The starting design was a 91-residue minibinder directed at an alkaline metalloendoprotease from Gammaproteobacteria, represented by what may be a single domain. All structures and binding effects described here were computed, and none was measured.

Target sequence: MFVFGASSDSNRAGQDTIRDFVSGQDKIDVSAISTLSALQFVNAFSGHAGEAILNYNQSSNLGSLAIDFTGQGAGEFLVGTVGQAFAADIIV

Starting binder sequence: SHRVLKKLKKELGLDWDKMSADEAISKLANIVDTFEREKLVSKEALKLIEKGISIIEKFIFKYIDEKGPSAKFQELWSRLSSQKNIAEAAQ

Co-folded model of the target and the binder:
């Protein structure tokens, strides 16, 4: 369980990369940051609050989760993973 | 343009192993900014994007225990991976 308390801190002072991420066992918990009931997973941010981007490169086993909590279009929340995270692994 | 792709190819061919983290971050940020600004989606651009991703991944693993550099390389990786997805969709 990986818990994040503030989106403004995760870009520079929060967890940089979650090592050994195992889908179905590990969770990324952003519920303390978010008032949203669900994330909308997209390929590019459009400026709507609650959009999230999951990236994964199978050859390196590196991934990331970026979330635009405020609708500013920047994805100010960002966490990396070693191992693939899926939408079901994210607690909003 | 072909001129932009030629510049990117030259920059991606630099000796990254000799760079400090700060120098690599600065140069990679300019490269990622260029891909985003120019909206490069050709097959040639996709090959260069993939090379850029590979370079950033080496830095992520090299600095995985140093929160400052690791966070900056991870941001660049996320942005360039999104450009890869856009370019792949354009094929």
């Amino acid at each position: 369980m990986f818990v994040f308390g503030a989106s403004s801190d995760s870009n520079r002072a929060g967890q940089d990369t979650i090592r050994d991420f195992v889908s179905g066992q590990d969770k990324i918990d952003v519920s303390a940051i978010s008032t949203l009931s669900a994330l909308q997973f997209v390929n590019a941010f459009s400026g709507h609050a609650g959009e999230a981007i999951l990236n994964y490169n199978q050859s390196s086993n590196l991934g990331s989760l970026a979330i635009d909590f405020t609708g500013q279009g920047a994805g100010e929340f960002l966490v990396g993973t070693v191992g693939q995270a899926f939408a079901a692994d994210i607690i909003v | 343009s072909h001129r932009v792709l030629k510049k990117l190819k030259k920059e991606l061919g630099l000796d990254w192993d000799k760079m400090s983290a700060d120098e690599a971050i600065s140069k990679l940020a300019n490269i990622v900014d260029t891909f985003e600004r120019e909206k490069l989606v050709s097959k040639e651009a996709l090959k260069l994007i993939e090379k850029g991703i590979s370079i950033i991944e080496k830095f992520i693993f090299k600095y995985i225990d140093e929160k400052g550099p690791s966070a900056k390389f991870q941001e660049l990786w996320s942005r360039l991976s999104s450009q890869k997805n856009i370019a792949e969709a354009a094929q």

The binder lay against the target's strands and nearby loops. From its third helix, Glu57 hydrogen-bonded to target Asn57 and Ser60, while Ile60 and Phe61 covered target Leu62. In the following loop, Ile64 and Asp65 met target Arg19. The fourth helix laid Trp77 across target Asn55, Tyr56 and Leu62 through Ser64, with Ser78, Ser82 and Asn85 hydrogen-bonding to Asn55.

Each step mutated the reference, meaning the leading design at that point, and was compared with it. All mutations were in the binder.

## Step 1: E57T and F61N

E57T with F61N was predicted to be severely damaging. The model could no longer place the binder reliably, so the new contacts were unknown. Threonine is shorter than the glutamate that had reached target Asn57 and Ser60, and asparagine offers little nonpolar cover for target Leu62. Either change could have been responsible.

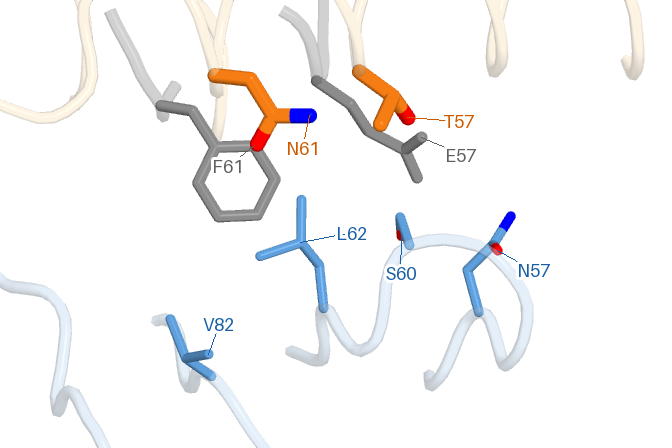
E57T and F61N near target Asn57, Ser60 and Leu62, with old side chains in gray, new ones in orange and target residues in blue. Dashes in these pictures mark polar contacts in a single prediction; the text goes by what most predictions agree on, which may be fewer bonds.

## Step 2: Q74F

Predicted affinity rose with Q74F, which became the reference. Gln74, in the fourth helix, had hydrogen-bonded to the backbone of target Gly63 and touched Gly80. Phenylalanine gave up that bond but rested against target Gln15, Thr17, Leu62 and Gly80, and binder Ala71 also reached Gln15. A broad nonpolar ring probably suited this patch, where glycine leaves room above the strand.

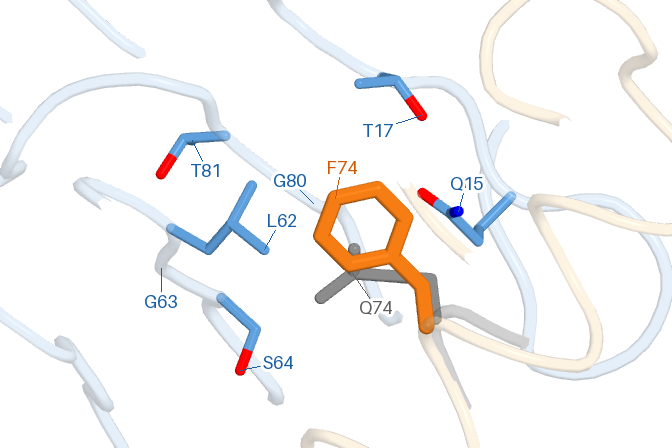
Q74F among target Gln15, Thr17, Leu62, Gly63 and Gly80.

## Step 3: S78M and S81Q

The fourth-helix pair S78M and S81Q came out behind in the prediction. Met78 touched target Leu78 but lacked the serine's hydrogen bonds to Asn55 and Ser64. Gln81 left target Asn55 and only grazed Asn57, and binder Ser82 lost its bond to Asn55. Longer side chains may have disturbed this close polar fit, though their separate effects were unresolved.

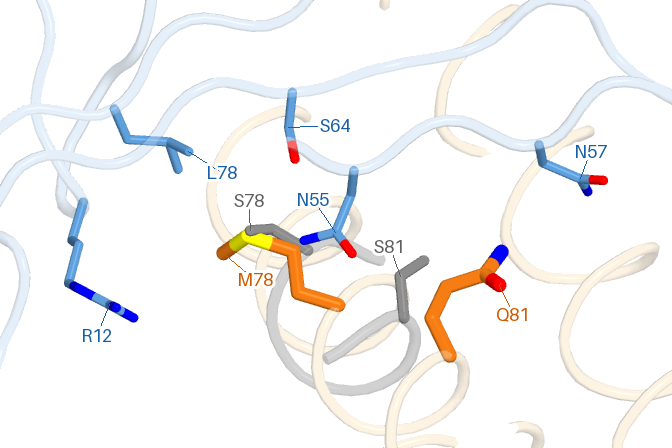
S78M and S81Q beside target Asn55, Asn57, Ser64 and Leu78.

## Step 4: E57Q and S78A

Combining E57Q with S78A made the binder less likely to bind, by the model. Gln57 preserved the glutamate's hydrogen bonds to target Asn57 and Ser60 without its charge. Ala78 kept the backbone bond to target Asn55 but had no hydroxyl for Ser64. Either subtraction might have mattered.

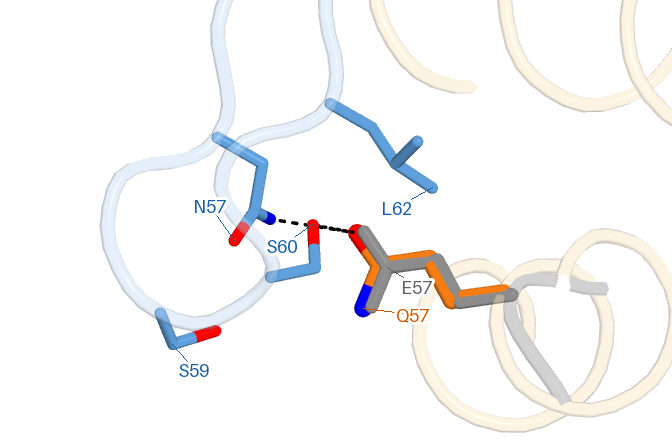
E57Q beside target Asn57, Ser59, Ser60 and Leu62.

## Step 5: E57N

With E57N alone, predicted affinity fell sharply. Asn57 of the binder still lay against target Ser60 and Leu62, but the hydrogen bonds to target Asn57 and Ser60 disappeared. Asparagine is neutral and a carbon shorter than glutamate, so it probably could not span the gap.

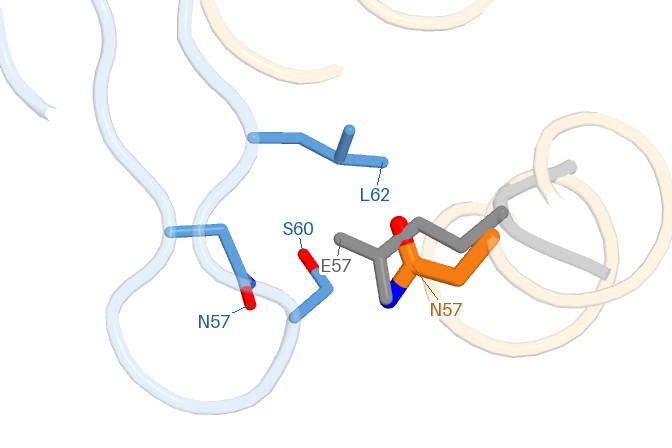
E57N near target Asn57, Ser60 and Leu62.

## Step 6: E57Q

On its own, E57Q came out behind in the prediction, by less than E57N had. Glutamine retained the reach and the hydrogen bonds to target Asn57 and Ser60, so its contacts did not explain the decline. A charged carboxylate may simply accept those bonds more strongly than an amide. This mutation could also have accounted for the loss in step 4.

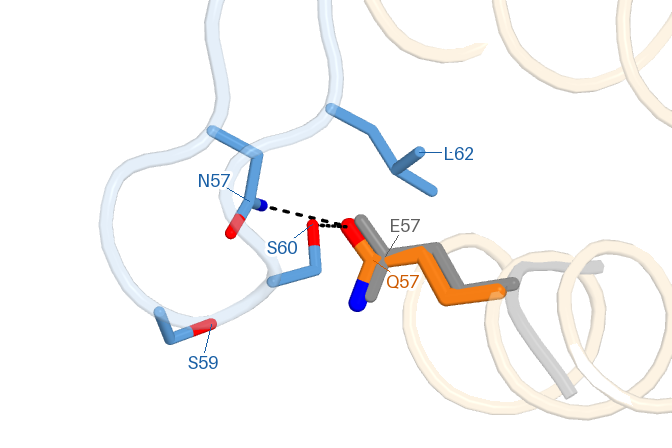
E57Q with target Asn57, Ser60 and Leu62 around it.

## Step 7: S78W

S78W was predicted to be damaging. The indole spread over target Arg12, Phe45, Ala66 and Leu78, replacing the serine's hydrogen bonds to Asn55 and Ser64. Binder Trp77 also lost target Tyr56, and binder Ser82 lost Asn55. The added surface apparently did not repay the disruption, and as in steps 3 and 4, the bond to Ser64 was gone.

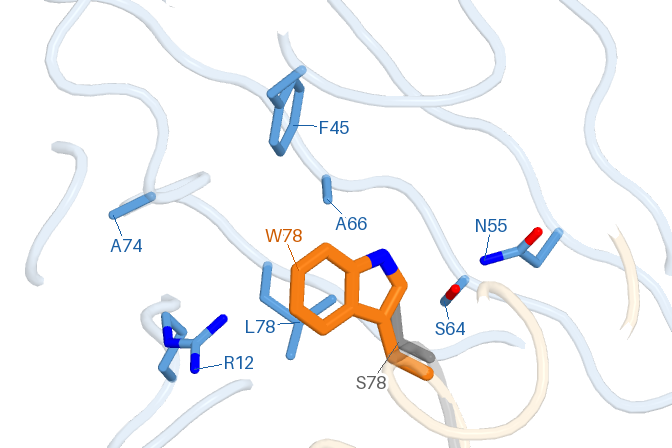
S78W among target Arg12, Phe45, Asn55, Ser64, Ala66 and Leu78.

## Step 8: A71L and F74H

Predicted affinity fell when A71L accompanied F74H. Ala71 had touched target Gly14 and Gln15, whereas leucine found no lasting partner. His74 hydrogen-bonded to target Thr17 and stayed over Gly80, but let go of Gln15 and Leu62. Thinner nonpolar coverage was a plausible cause, with neither mutation isolated.

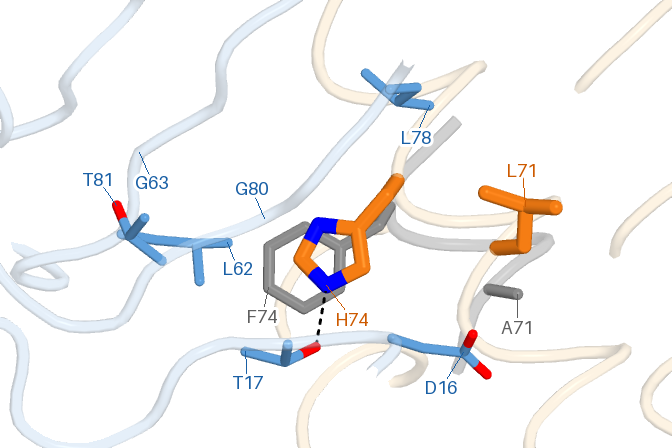
F74H and A71L near target Asp16, Thr17, Leu62 and Gly80.

## Step 9: E57K and D65E

E57K together with D65E left the binder far less likely to bind, by the model, and no dependable arrangement of the complex emerged. Lysine reversed the charge facing target Asn57 and Ser60 and cannot accept hydrogen bonds as glutamate does. D65E lengthened the loop residue that had formed a salt bridge with target Arg19. Earlier steps made position 57 the likelier culprit, without clearing D65E.

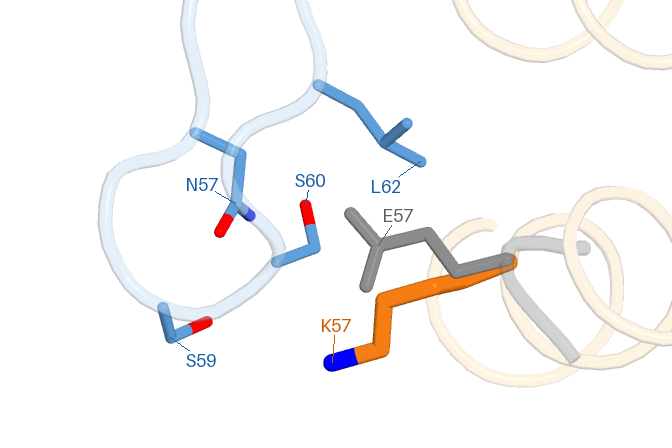
E57K near target Asn57, Ser60 and Leu62.

## Step 10: I53Y and S70H

The pair I53Y and S70H came out far behind in the prediction. Both positions had only brushed the target. Tyr53, in the third helix, now leaned on target Asn57, and His70, in the fourth, hydrogen-bonded to target Thr17. However, binder Phe74 lost Thr17, Trp77 lost Tyr56 and Ala71 lost Gln15. Bulk at the edges may have displaced more useful central contacts.

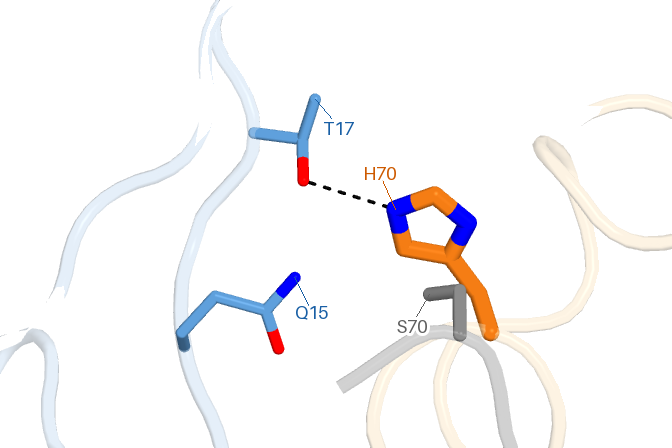
S70H beside target Gln15 and Thr17.

## Step 11: F61M

F61M was predicted to be tolerated, with no clear change, and was not kept. Phe61 had rested against target Ser60 and Leu62, while methionine only skimmed Leu62. The aromatic ring therefore seemed dispensable, at least when another hydrophobic side chain took its place.

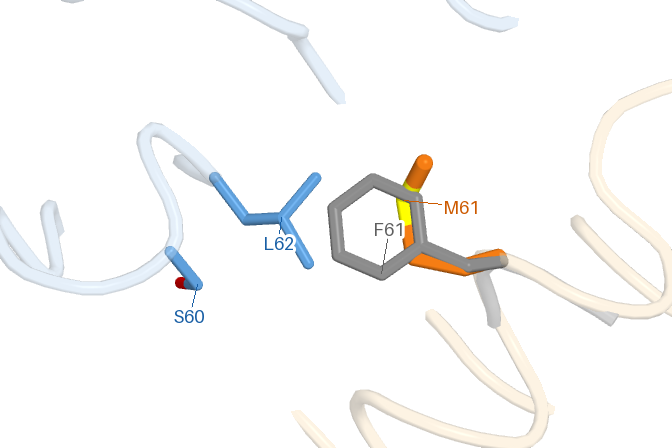
F61M beside target Ser60 and Leu62.

## Step 12: G68E

G68E was predicted to be advantageous and joined Q74F in the reference. Neither glycine nor glutamate made a persistent target contact, so the interface offered no explanation. The position lies near the start of the fourth helix, where a less flexible residue with a negative charge could plausibly steady the helix.

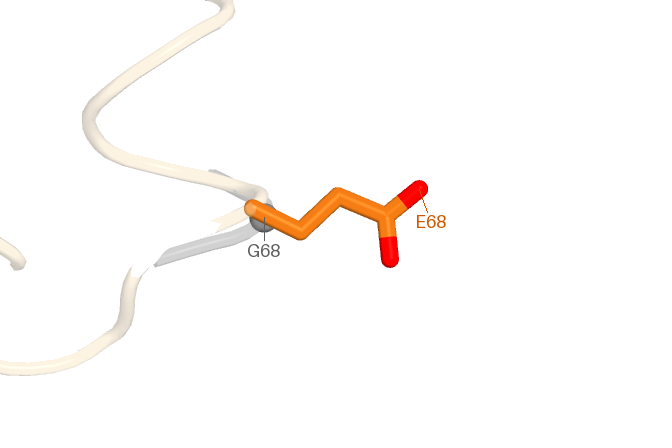
G68E, with no target residue near enough to be drawn.

## Step 13: K67V and S82I

Predicted affinity rose with K67V and S82I, and both entered the reference. Val67 surrendered the lysine's salt bridge to target Asp16 and only lightly met Ala13 and Asp16. Ile82 exchanged a hydrogen bond to target Asn55 for nonpolar contact with Ala44, Phe45 and Ile53. Nearby, binder Asn85 bonded to the backbone of target Asn43, and Ile86 reached Ala44. Covering this hydrophobic patch was an attractive explanation, but neither mutation was tested alone.

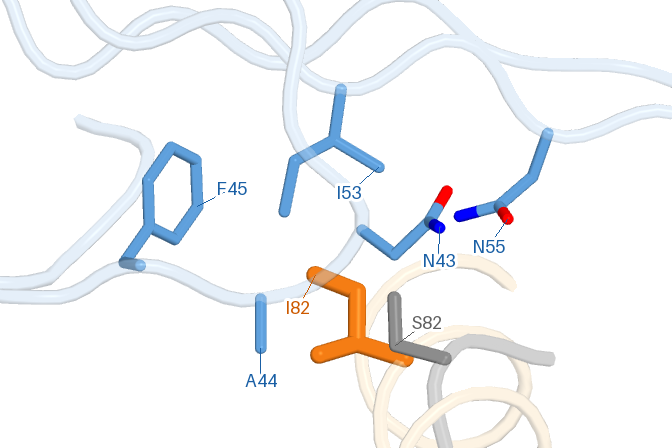
S82I among target Asn43, Ala44, Phe45, Ile53 and Asn55.

## Step 14: I64R

I64R made the binder less likely to bind, by the model. Ile64 had lain against target Arg19, whereas arginine made only a backbone hydrogen bond there. Binder Asp65 lost its salt bridge to Arg19, and Phe61 left target Ser60 and Leu62. A new salt bridge from binder Glu36 to target Arg12 did not compensate. Removing the nonpolar support and placing like charges together may have shifted the loop.

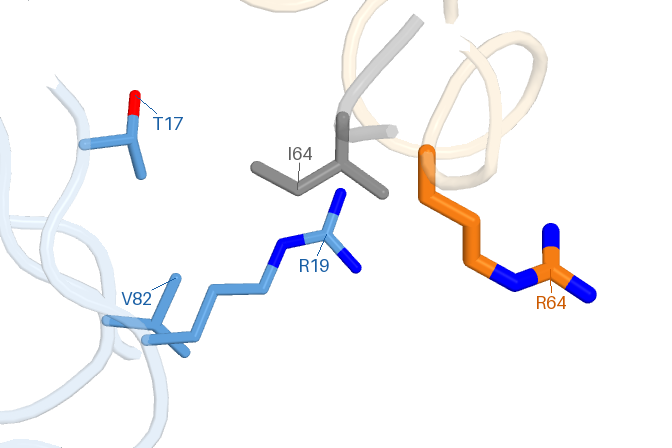
I64R near target Thr17, Arg19 and Val82.

## Step 15: V67Q

V67Q came out about level in the prediction, so valine stayed. Glutamine turned a glancing contact with target Asp16 into a hydrogen bond. Such a bond at the interface edge probably gained little over the bonds both groups could make with water.

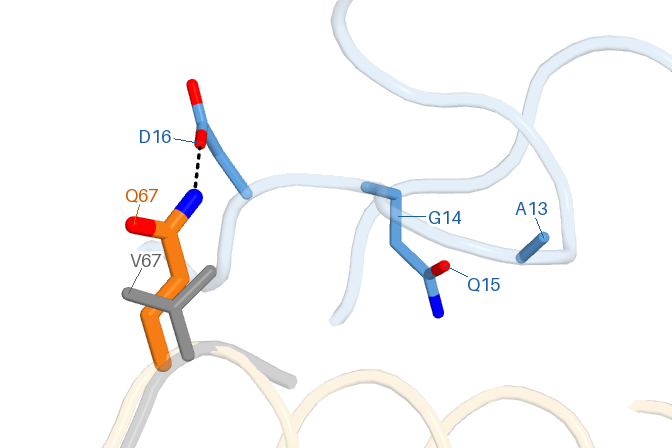
V67Q beside target Ala13, Gly14, Gln15 and Asp16.

## Step 16: N85Y

Predicted affinity held roughly steady with N85Y, which was not adopted. Late in the fourth helix, tyrosine remained against target Asn43 but dropped the hydrogen bonds to that residue's backbone and to Asn55. Those bonds seemed replaceable, perhaps offset by the ring's surface or by new contacts from binder Ile64 to target Thr17 and Ala71 to Gly14.

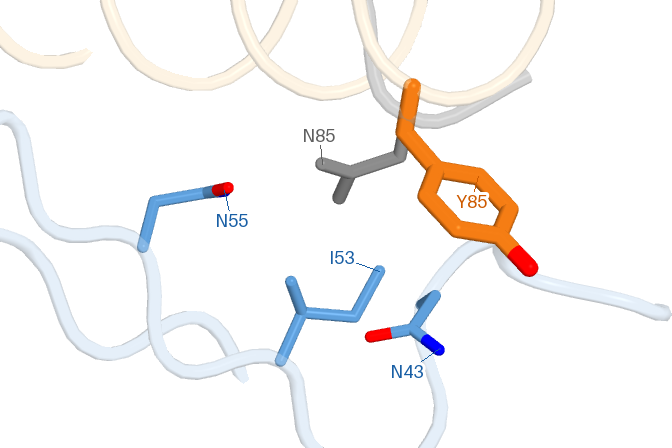
N85Y near target Asn43, Ile53 and Asn55.

## Step 17: F74T and N85I

F74T with N85I was predicted to be damaging. Thr74 touched target Leu78 in place of Thr17, Leu62 and Gly80. Ile85 stayed against target Asn43 without hydrogen bonds, while binder Ile82 lost Phe45 and Ile86 lost Ala44. Since step 16 had tolerated losing the Asn85 bonds, the missing ring at 74 was the stronger suspect, although isoleucine may have contributed.

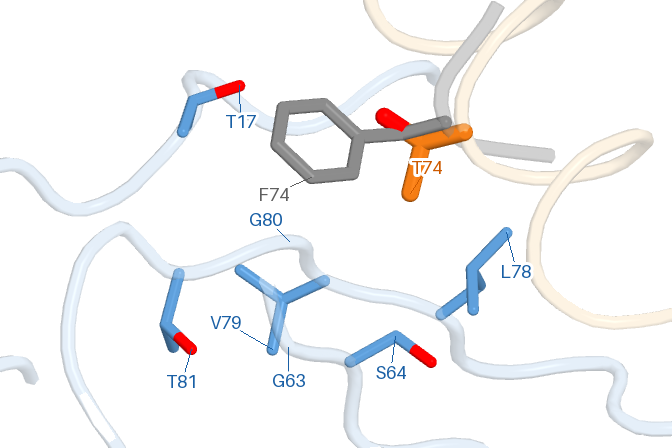
F74T among target Thr17, Gly63, Leu78 and Gly80.

## Step 18: I64K and S81R

Predicted affinity fell with I64K and S81R. Lys64 scarcely reached target Arg19, and the salt bridge from binder Asp65 vanished again. Arg81 kept contact with target Asn55 and added a hydrogen bond to Asn57, but binder Trp77 lost Asn55. The resemblance to step 14 suggested trouble in the loop, without ruling out crowding by Arg81.

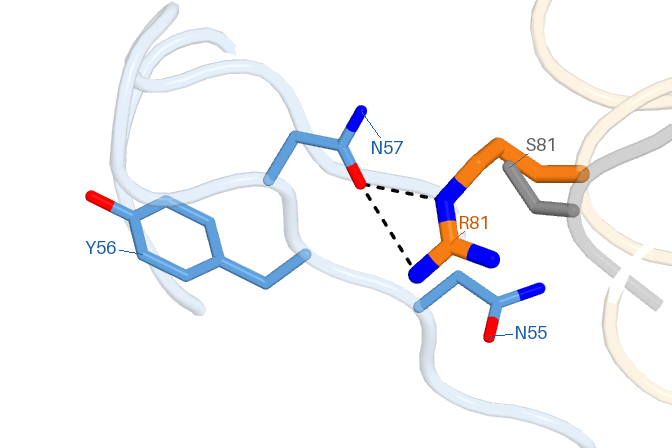
S81R beside target Asn55, Tyr56 and Asn57.

## Step 19: F61R and I64A

F61R and I64A together were predicted to be strongly damaging. Arg61 abandoned target Ser60 and Leu62, and Ala64 made only faint contact with Arg19. Binder Asp65 lost its salt bridge even with a neutral neighbor, suggesting that the shape of Ile64 had helped support it. Nonpolar cover was removed at both positions, so the cost could not be assigned to either.

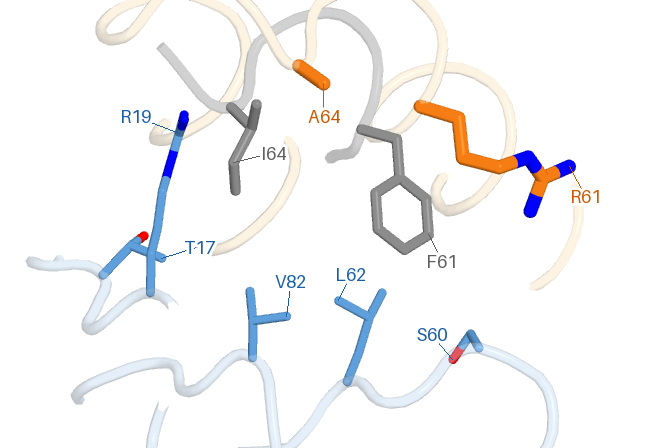
I64A and F61R near target Thr17, Arg19, Ser60 and Leu62.

## The resulting design

The best design overall was the reference from step 13, carrying K67V, G68E, Q74F and S82I. It came out far ahead of the start in the prediction, with a confidently modelled interface.

Final binder sequence: SHRVLKKLKKELGLDWDKMSADEAISKLANIVDTFEREKLVSKEALKLIEKGISIIEKFIFKYIDEVEPSAKFFELWSRLSIQKNIAEAAQ

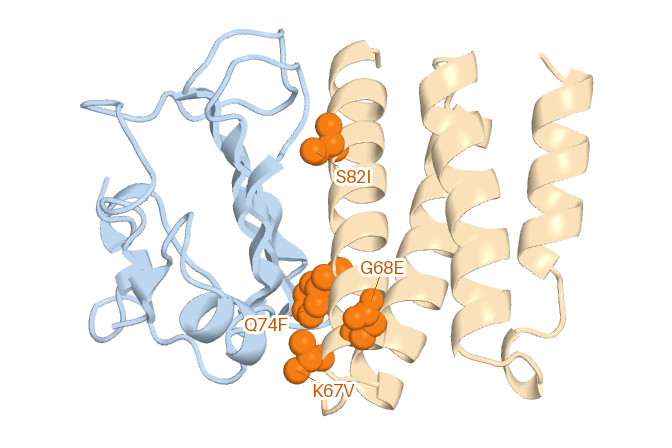
The final complex, with the target in pale blue, the binder in pale orange and side chains that differ from the start as orange spheres.

## What this target wants

The predictions favored a binder with glutamate at 57, long enough and suitably charged to hydrogen-bond to target Asn57 and Ser60. They favored phenylalanine at 74 over target Thr17, Leu62 and Gly80, and a small hydroxyl side chain at 78 facing Ser64. Trp77 and Ile60 sat against target Leu62 in both the first and final designs, but were never varied.

In the loop, the favored arrangement was nonpolar Ile64 beside acidic Asp65, both meeting target Arg19. Position 61 accepted either phenylalanine or methionine. Isoleucine at 82 appeared well matched to target Ala44, Phe45 and Ile53, though its predicted benefit was shared with K67V. Glutamate was preferred to glycine at 68 despite lacking target contact, and positions 67 and 85 allowed some variety.

The predictions argued against shortening or neutralizing Glu57, adding bulk at 78, or placing a positive charge beside target Arg19. Larger residues at 53, 70, 71 and 81 also fared poorly, though only in pairs. Added contacts tended not to help when they came at the expense of the existing fit.